# Mutational analysis of a minibinder against an Ancylobacter DUF4375 domain-containing protein

The binder covered an exposed β-sheet edge and the adjoining helical surface of its target, a DUF4375 domain-containing protein from Ancylobacter. The site was largely hydrophobic, with charged residues around it.

Target sequence: MREDGRDVHLRDILHLLQPRGDLAAWELDHGEEGEFWATAIRGHDIDWAQAIAGTGQRLSGAALRARADTLLQVITGEFRAFEGAAAAPWLSVIAFDSSFYAIETEDEAVLALARQHFIW

Starting 76-residue minibinder: RRRFFEIIFRRPPEEEFEEGSISLKEEDGYYVLRAEEGVTLRDVKSFLEKLVAKSSKYSSLSDFFRDHGKLIRINN

Computed backbone of the complex, before any changes:
């Protein structure tokens, strides 16, 4: 059973949010210390994420999810999802200090879904 | 801005723990971490490190997250 509690990666969170997350527009931002950092699988890099972090540039959730497949661990950074023309994000995924991911949202259905799918 | 983060423990920690503006207490059959407004994720990490330091069950914060997941919810 504990092997079912393997580390949660950004790609697992984005997969959980399908299809709604794919349709959202996502911004990337730096983490607490003003940096975006992650490790990537062999043959890939994080330049794409570092180039757009903090710029306000948006990409579709589907595009983000495809890129997240090349990442191992996001060490620090923030991912904000916007639906439609809303000024406030539907949710944020925060990678904090290589320690955990946090989901910040007022959407209780998202929190309930995450609770069901991840080991606590 | 208000933040809504929650840690849901599938298995309770050895004891309830409270320090300053952060508490971990049993609610409705599972343990809930709650934090007052203004608490940061750095504060939450420090709180969890102290909980682990006092525990006989875990030797590190990594061991704690291995058992309890890596997503956190905090109600403000």

Initially, binder strand 5 lay against target Phe100, Tyr101 and Ile103. Binder helices 1 and 2 covered the region around target Phe96 and Ser99, while strand 1 formed salt bridges with target Glu104 and Arg115. All structures and all gains, losses and neutral effects were computed, not measured.

## Mutant 1

I7M, L41M and L71Y were together predicted to weaken binding relative to the starting design, which remained the lead. Binder Leu41 (helix 1) had rested on target Ile94, Phe96, Phe100 and Ala102, and Leu71 (strand 5) on target Ile13, Tyr101, Ile103 and Phe118. Binder Ile7 (strand 1) had no stable contact. The mutant could not be placed reliably, so disrupted hydrophobic packing was only an inference.

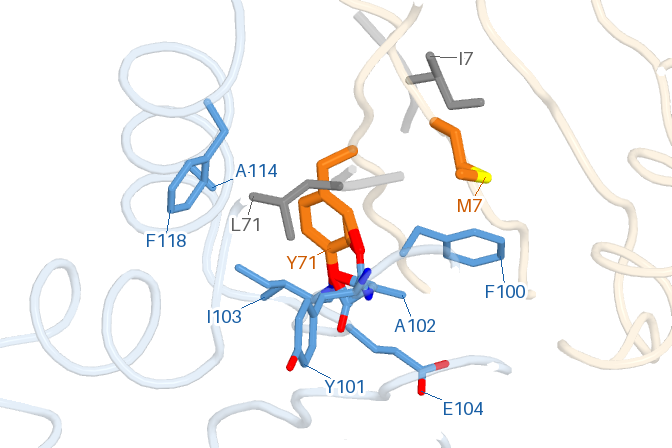
L71Y and I7M with target Tyr101, Ile103 and Phe118, showing old side chains in gray, new ones in orange and target residues in blue. Only one of the repeated predictions is pictured each time, with dashes for its possible hydrogen bonds; the text counts only contacts that most of the models share.

## Mutant 2

L61Y, S62K and R73L came out ahead in the prediction and were carried forward. On binder strand 5, Arg73 had sat near the likewise positive target Arg115, whereas Leu73 nestled against target Ile103, Leu111 and Ala114, plausibly replacing repulsion with nonpolar packing. In helix 2, Tyr61 newly reached target Ser99, while Lys62 made no lasting contact. No single mutation could be credited.

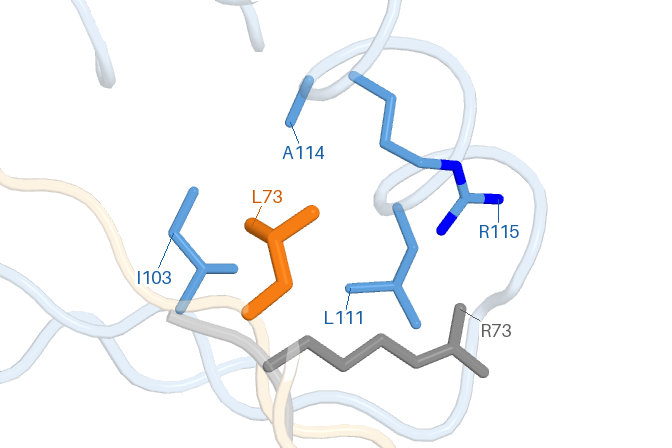
R73L with target Ile103, Leu111, Ala114 and Arg115.

## Mutant 3

E6K, R10Y and I72E were expected to reduce affinity sharply, and no dependable binding mode emerged. In the current lead, Glu6 (strand 1) paired with target Arg115, Ile72 (strand 5) covered target Phe100 and Ala102, and loop residue Arg10 only grazed the target. Charge reversal at the salt bridge and a carboxylate on a nonpolar patch were both plausible costs.

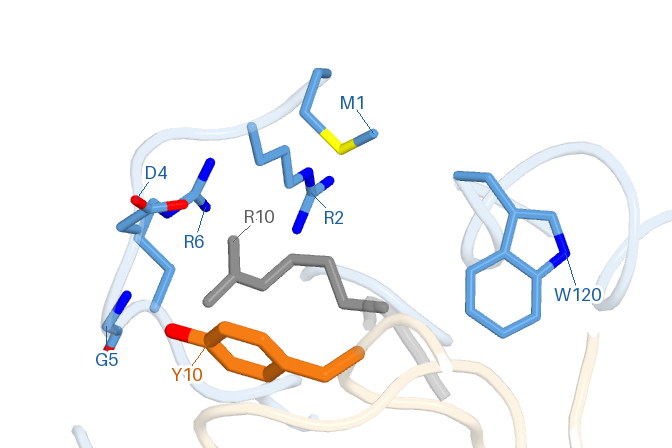
R10Y, overlaid on the earlier design's pose, with target Met1, Arg2 and Trp120.

## Mutant 4

R10E with I72M was predicted to be harmless but no improvement, leaving the current lead unchanged. Binder Glu10 gained packing against target Arg6 and Trp120. Met72 behaved as a conservative hydrophobic replacement, retaining contact with target Phe100 and Ala102 and backbone hydrogen bonds to Tyr101 and Ile103.

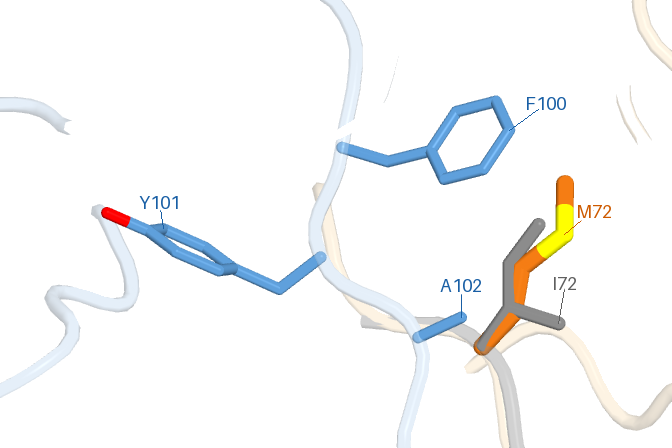
I72M with target Phe100, Tyr101 and Ala102.

## Mutant 5

P12M, Y30L and L41W came out behind in the prediction and yielded no trustworthy complex. Binder Tyr30 (strand 4) had leaned on target Arg115 and Ile119, while loop residue Pro12 had no steady partner. Losing the tyrosine ring, or forcing a bulky Trp41 against target Ile94, Phe96 and Phe100, may have spoiled the fit.

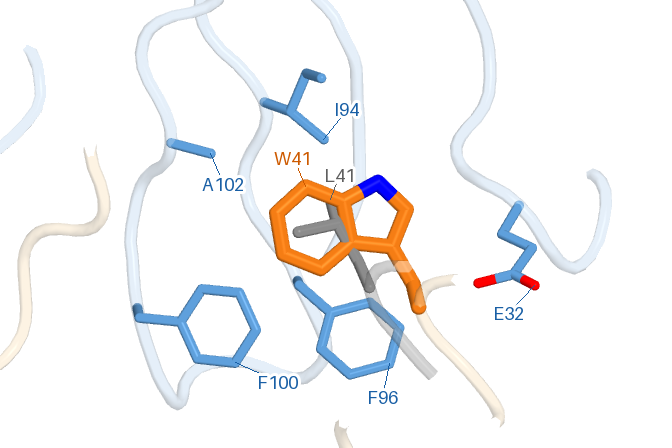
L41W with target Ile94, Phe96 and Phe100.

## Mutant 6

F9S, I72M and N75K were predicted to strengthen binding, and this mutant became the current lead. Lys75 (strand 5) kept contact with target Leu111 and added a salt bridge to Glu108. Binder Met72 preserved its predecessor's contacts, and loop residue Ser9 gave up a marginal one with target Ile119. Elsewhere, binder Lys62 gained hydrogen bonds to target Asp97 and Ser98, while binder Arg42 lost salt bridges, leaving the source of the gain uncertain.

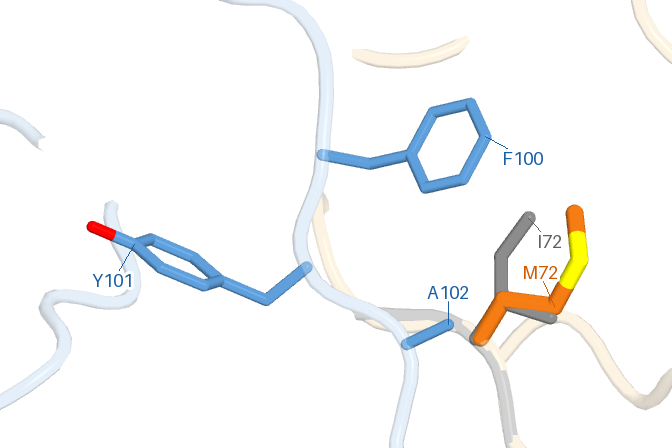
I72M beside target Phe100, Tyr101 and Ala102.

## Mutant 7

The pair R66E and I74Y was predicted to be harmful. Glu66 (helix 2) brought a negative charge near target Asp7, suggesting repulsion. Tyr74 (strand 5) kept the packing against target Ala102 and Glu104 and the backbone bonds to Ile103 and Thr105. It also hydrogen-bonded to target Glu104, but this extra bond did not rescue the mutant.

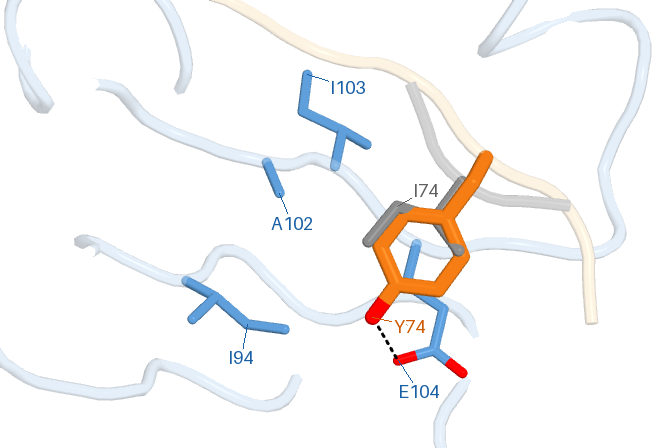
I74Y with target Ala102, Ile103 and Glu104.

## Mutant 8

E6Q, R10M and I74W fell far behind the current lead in the prediction. Neutral Gln6 lost the salt bridge to target Arg115, Met10 lost contact with target Trp120, and the larger Trp74 met target Ile94 instead of Ala102. Binder Lys70 also came away from target Phe100. Any of these changes could have contributed.

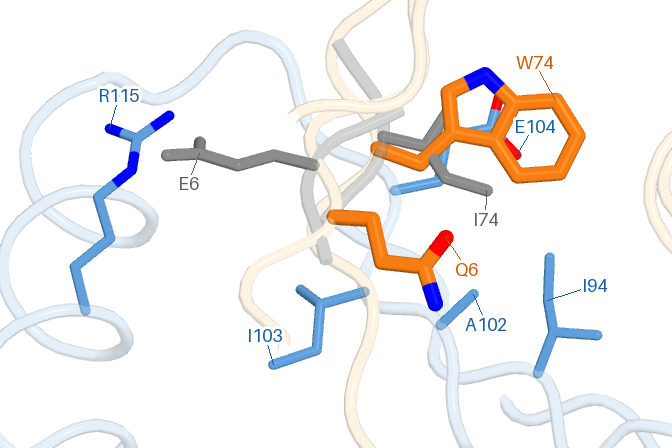
I74W and E6Q with target Ile94, Ala102, Glu104 and Arg115.

## Mutant 9

I8P, G29D and L71I were expected to enhance affinity, and all were retained. Pro8 (strand 1) lay against target Arg115 and Ile119 and gained a backbone hydrogen bond with Trp120. Ile71 exchanged target Tyr101 and Ile103 for Val8 and Ile13 while keeping Phe118, and loop residue Asp29 merely brushed target Ile119. Binder Lys62 gained a salt bridge to target Asp97. A stiffer backbone at position 8 and well-matched aliphatic packing at 71 may both have helped.

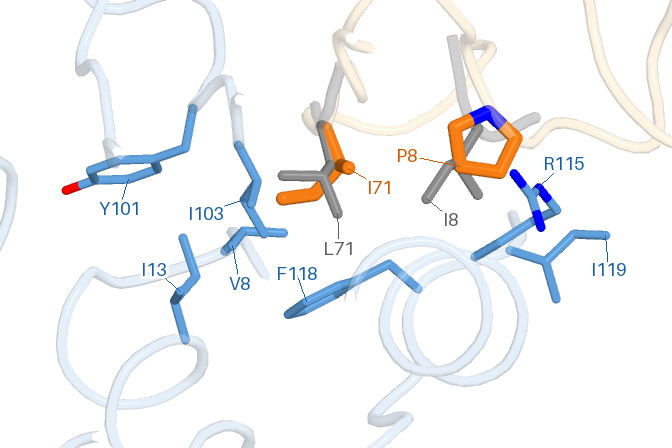
L71I and I8P with target Val8, Ile13, Arg115, Phe118 and Ile119.

## Mutant 10

Combining D29A, L41Q and K70E was predicted to weaken binding. In the binder loop before strand 5, Glu70 turned a salt bridge with target Asp7 into a probably repulsive encounter. Polar Gln41 kept target Phe96 but lost Ile94 and Phe100, consistent with that patch preferring leucine. Binder Ala29 gave up only a faint contact.

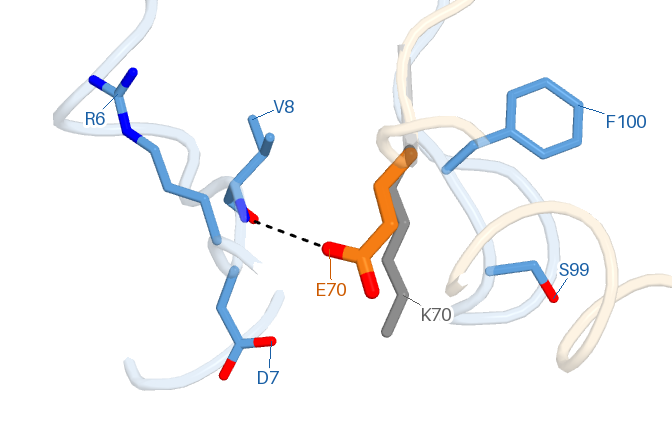
K70E with target Asp7, Val8 and Phe100.

## Mutant 11

I71F and L73Y were predicted to be strongly harmful. Both rings nevertheless reached more of the target: Phe71 added target Tyr101 and Ile103, and Tyr73 added target Leu111 and a hydrogen bond to the Ala114 backbone. However, binder Pro8 lost target Arg115, and binder Asp67 lost its hydrogen bond to target Trp120. The added bulk may have displaced other parts of the interface.

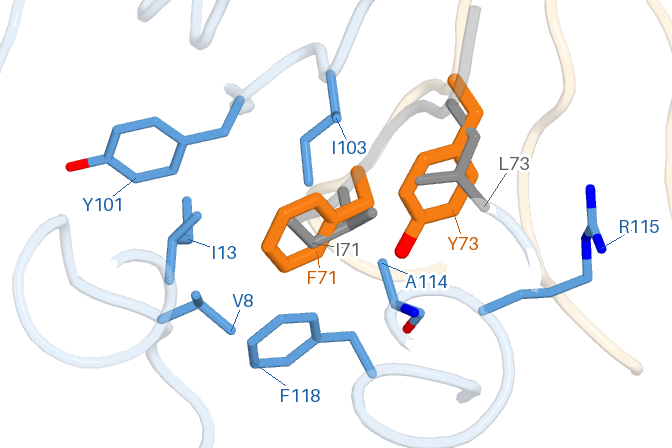
I71F and L73Y with target Tyr101, Ile103, Ala114 and Phe118.

## Mutant 12

R10N, H68Q and N76V came out behind in the prediction. Asn10 kept its backbone bond with target Trp120 but lost packing against Ile119, while position 68 (helix 2) stayed peripheral. At the binder's C-terminus, Val76 traded a hydrogen bond to target Glu104 for packing along Glu104–Glu106 and a backbone bond with Thr105. These contacts did not clearly explain the decline.

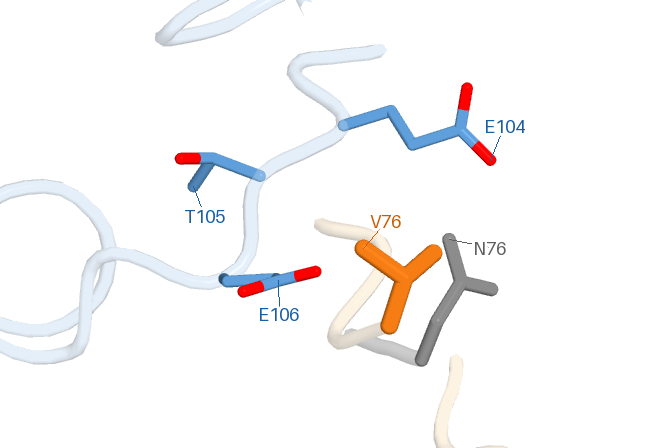
N76V with target Glu104, Thr105 and Glu106.

## Mutant 13

L41K, Y61F and I74R were expected to reduce affinity greatly, and the binder's placement became uncertain. Long, charged side chains replaced binder Leu41 and Ile74, probably a poor match for their largely nonpolar partners. Phe61 also lacked the hydroxyl through which Tyr61 had presumably hydrogen-bonded to target Asp97 and Ser99.

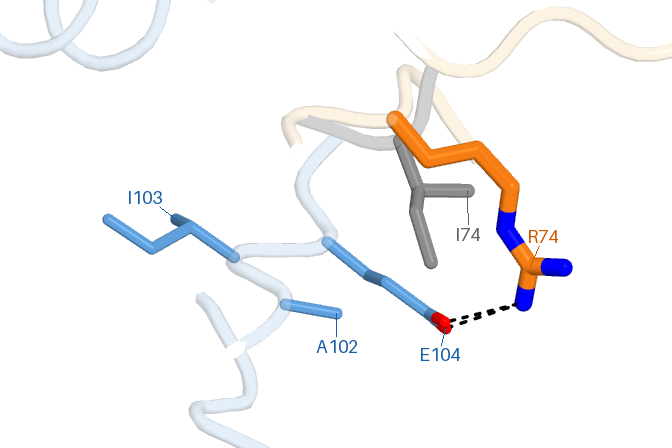
I74R with target Ala102, Ile103 and Glu104.

## Mutant 14

R10L, Y61T and F65H were predicted to weaken binding. The short Thr61 no longer reached target Asp97 or Ser99, and neighboring Lys62 lost its bonds to Asp97. This suggested a looser hold by helix 2, although binder Arg42 regained a salt bridge there. Leu10 lost the backbone bond with target Trp120, whereas His65 (helix 2) stayed against target Phe100.

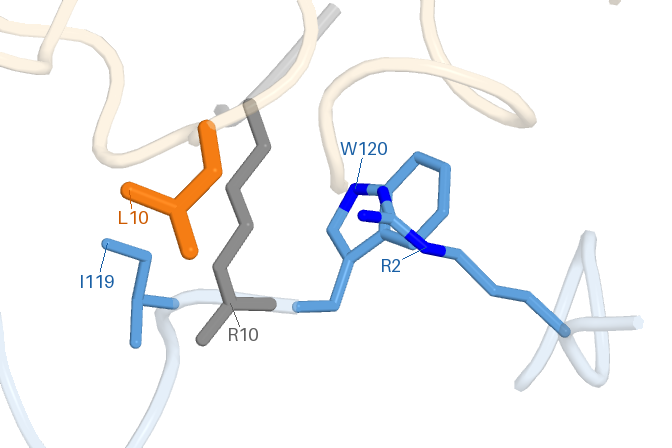
R10L with target Arg2, Ile119 and Trp120.

## Mutant 15

R2K with K75H was predicted to be helpful and became the current lead. Binder position 2 (strand 1) had no stable contact before or after. His75 remained on target Leu111 without the Glu108 salt bridge, which thus appeared dispensable. Binder Asn76 shifted its hydrogen bonding from target Glu104 to Glu106, possibly seating the chain end better.

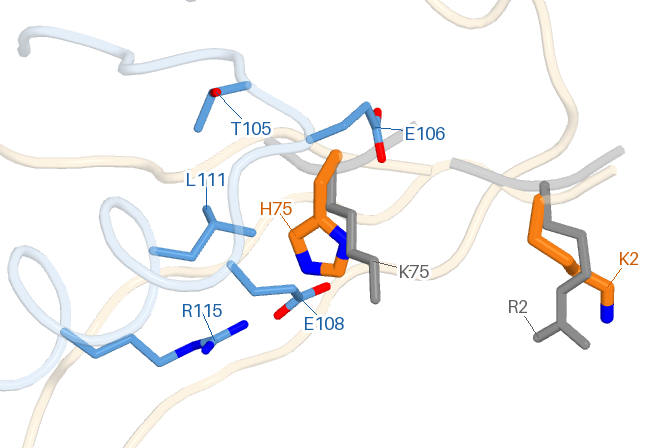
K75H and R2K with target Glu106, Glu108 and Leu111.

## Mutant 16

R11E, M72I and H75K came out far behind in the prediction. Glu11, in a binder loop, removed a positive charge near target Arg6, and Lys75 restored the salt bridge to target Glu108. Against these apparent gains, Ile72 lost target Ala102, and binder Tyr61 and Lys62 lost hydrogen bonds to target Asp97. Because Ile72 and Lys75 had each appeared in earlier leads, the size of the drop was not readily explained.

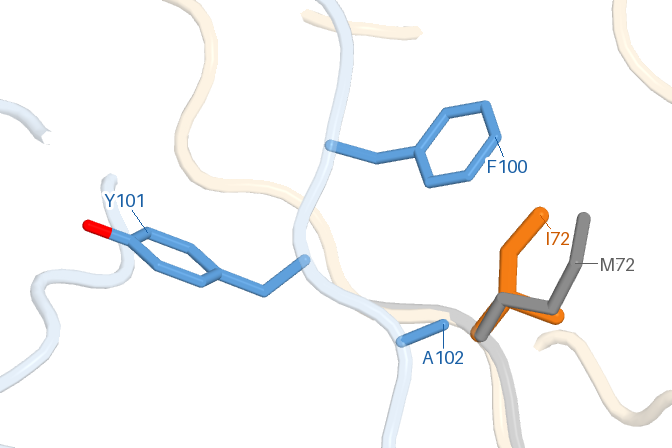
M72I with target Phe100, Tyr101 and Ala102.

## Mutant 17

I7L, E49D and K70V were predicted to weaken binding severely, with no reliable model of the complex. Binder Ile7 and Glu49 (helix 1) had made no persistent target contact. Lys70 had both paired with target Asp7 and lain against Phe100, making its replacement by a short, neutral valine the likeliest, though unproven, cause.

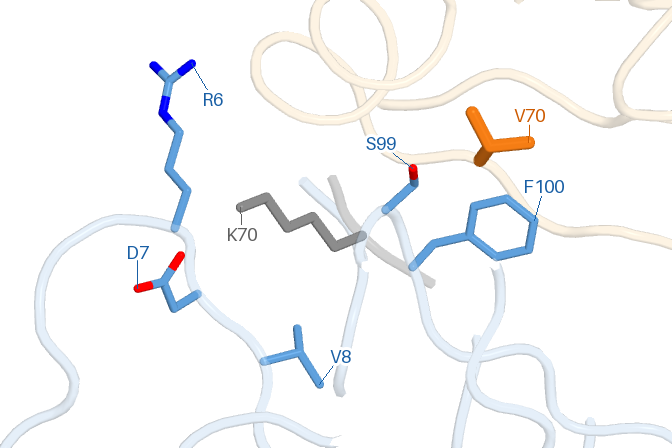
K70V, overlaid on the earlier design's pose, with target Asp7, Val8 and Phe100.

## Final design and target preferences

Mutant 15 was the best overall and came out far ahead of the starting design in the prediction, with a confidently modelled interface. It carried R2K, I8P, F9S, G29D, L61Y, S62K, L71I, I72M, R73L and N75H.

Final sequence: RKRFFEIPSRRPPEEEFEEGSISLKEEDDYYVLRAEEGVTLRDVKSFLEKLVAKSSKYSSYKDFFRDHGKIMLIHN

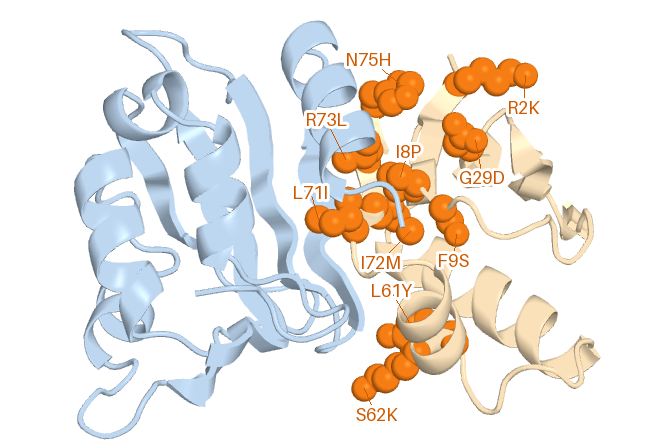
The final complex, with the target in pale blue, the binder in pale orange and side chains that differ from the start as orange spheres.

Since mutations were always combined, preferences at single positions remained inferences. The predictions favored a binder strand hydrogen-bonded to the backbone of target Tyr101, Ile103 and Thr105, bearing nonaromatic hydrophobic side chains at Ile71, Met72, Leu73 and Ile74. They also favored leucine at binder position 41, against target Ile94, Phe96 and Phe100.

Around this core, the favored binder residues were Glu6 opposite target Arg115, Lys70 opposite target Asp7, Tyr61 and Lys62 bonding to target Asp97–Ser99, and Pro8 and Arg10 holding target Ile119 and Trp120. The predictions disfavored mutants with aromatic rings at binder positions 71, 73 or 74, charges at 41 or 72–74, or loss of the complementary charges at 6 and 70.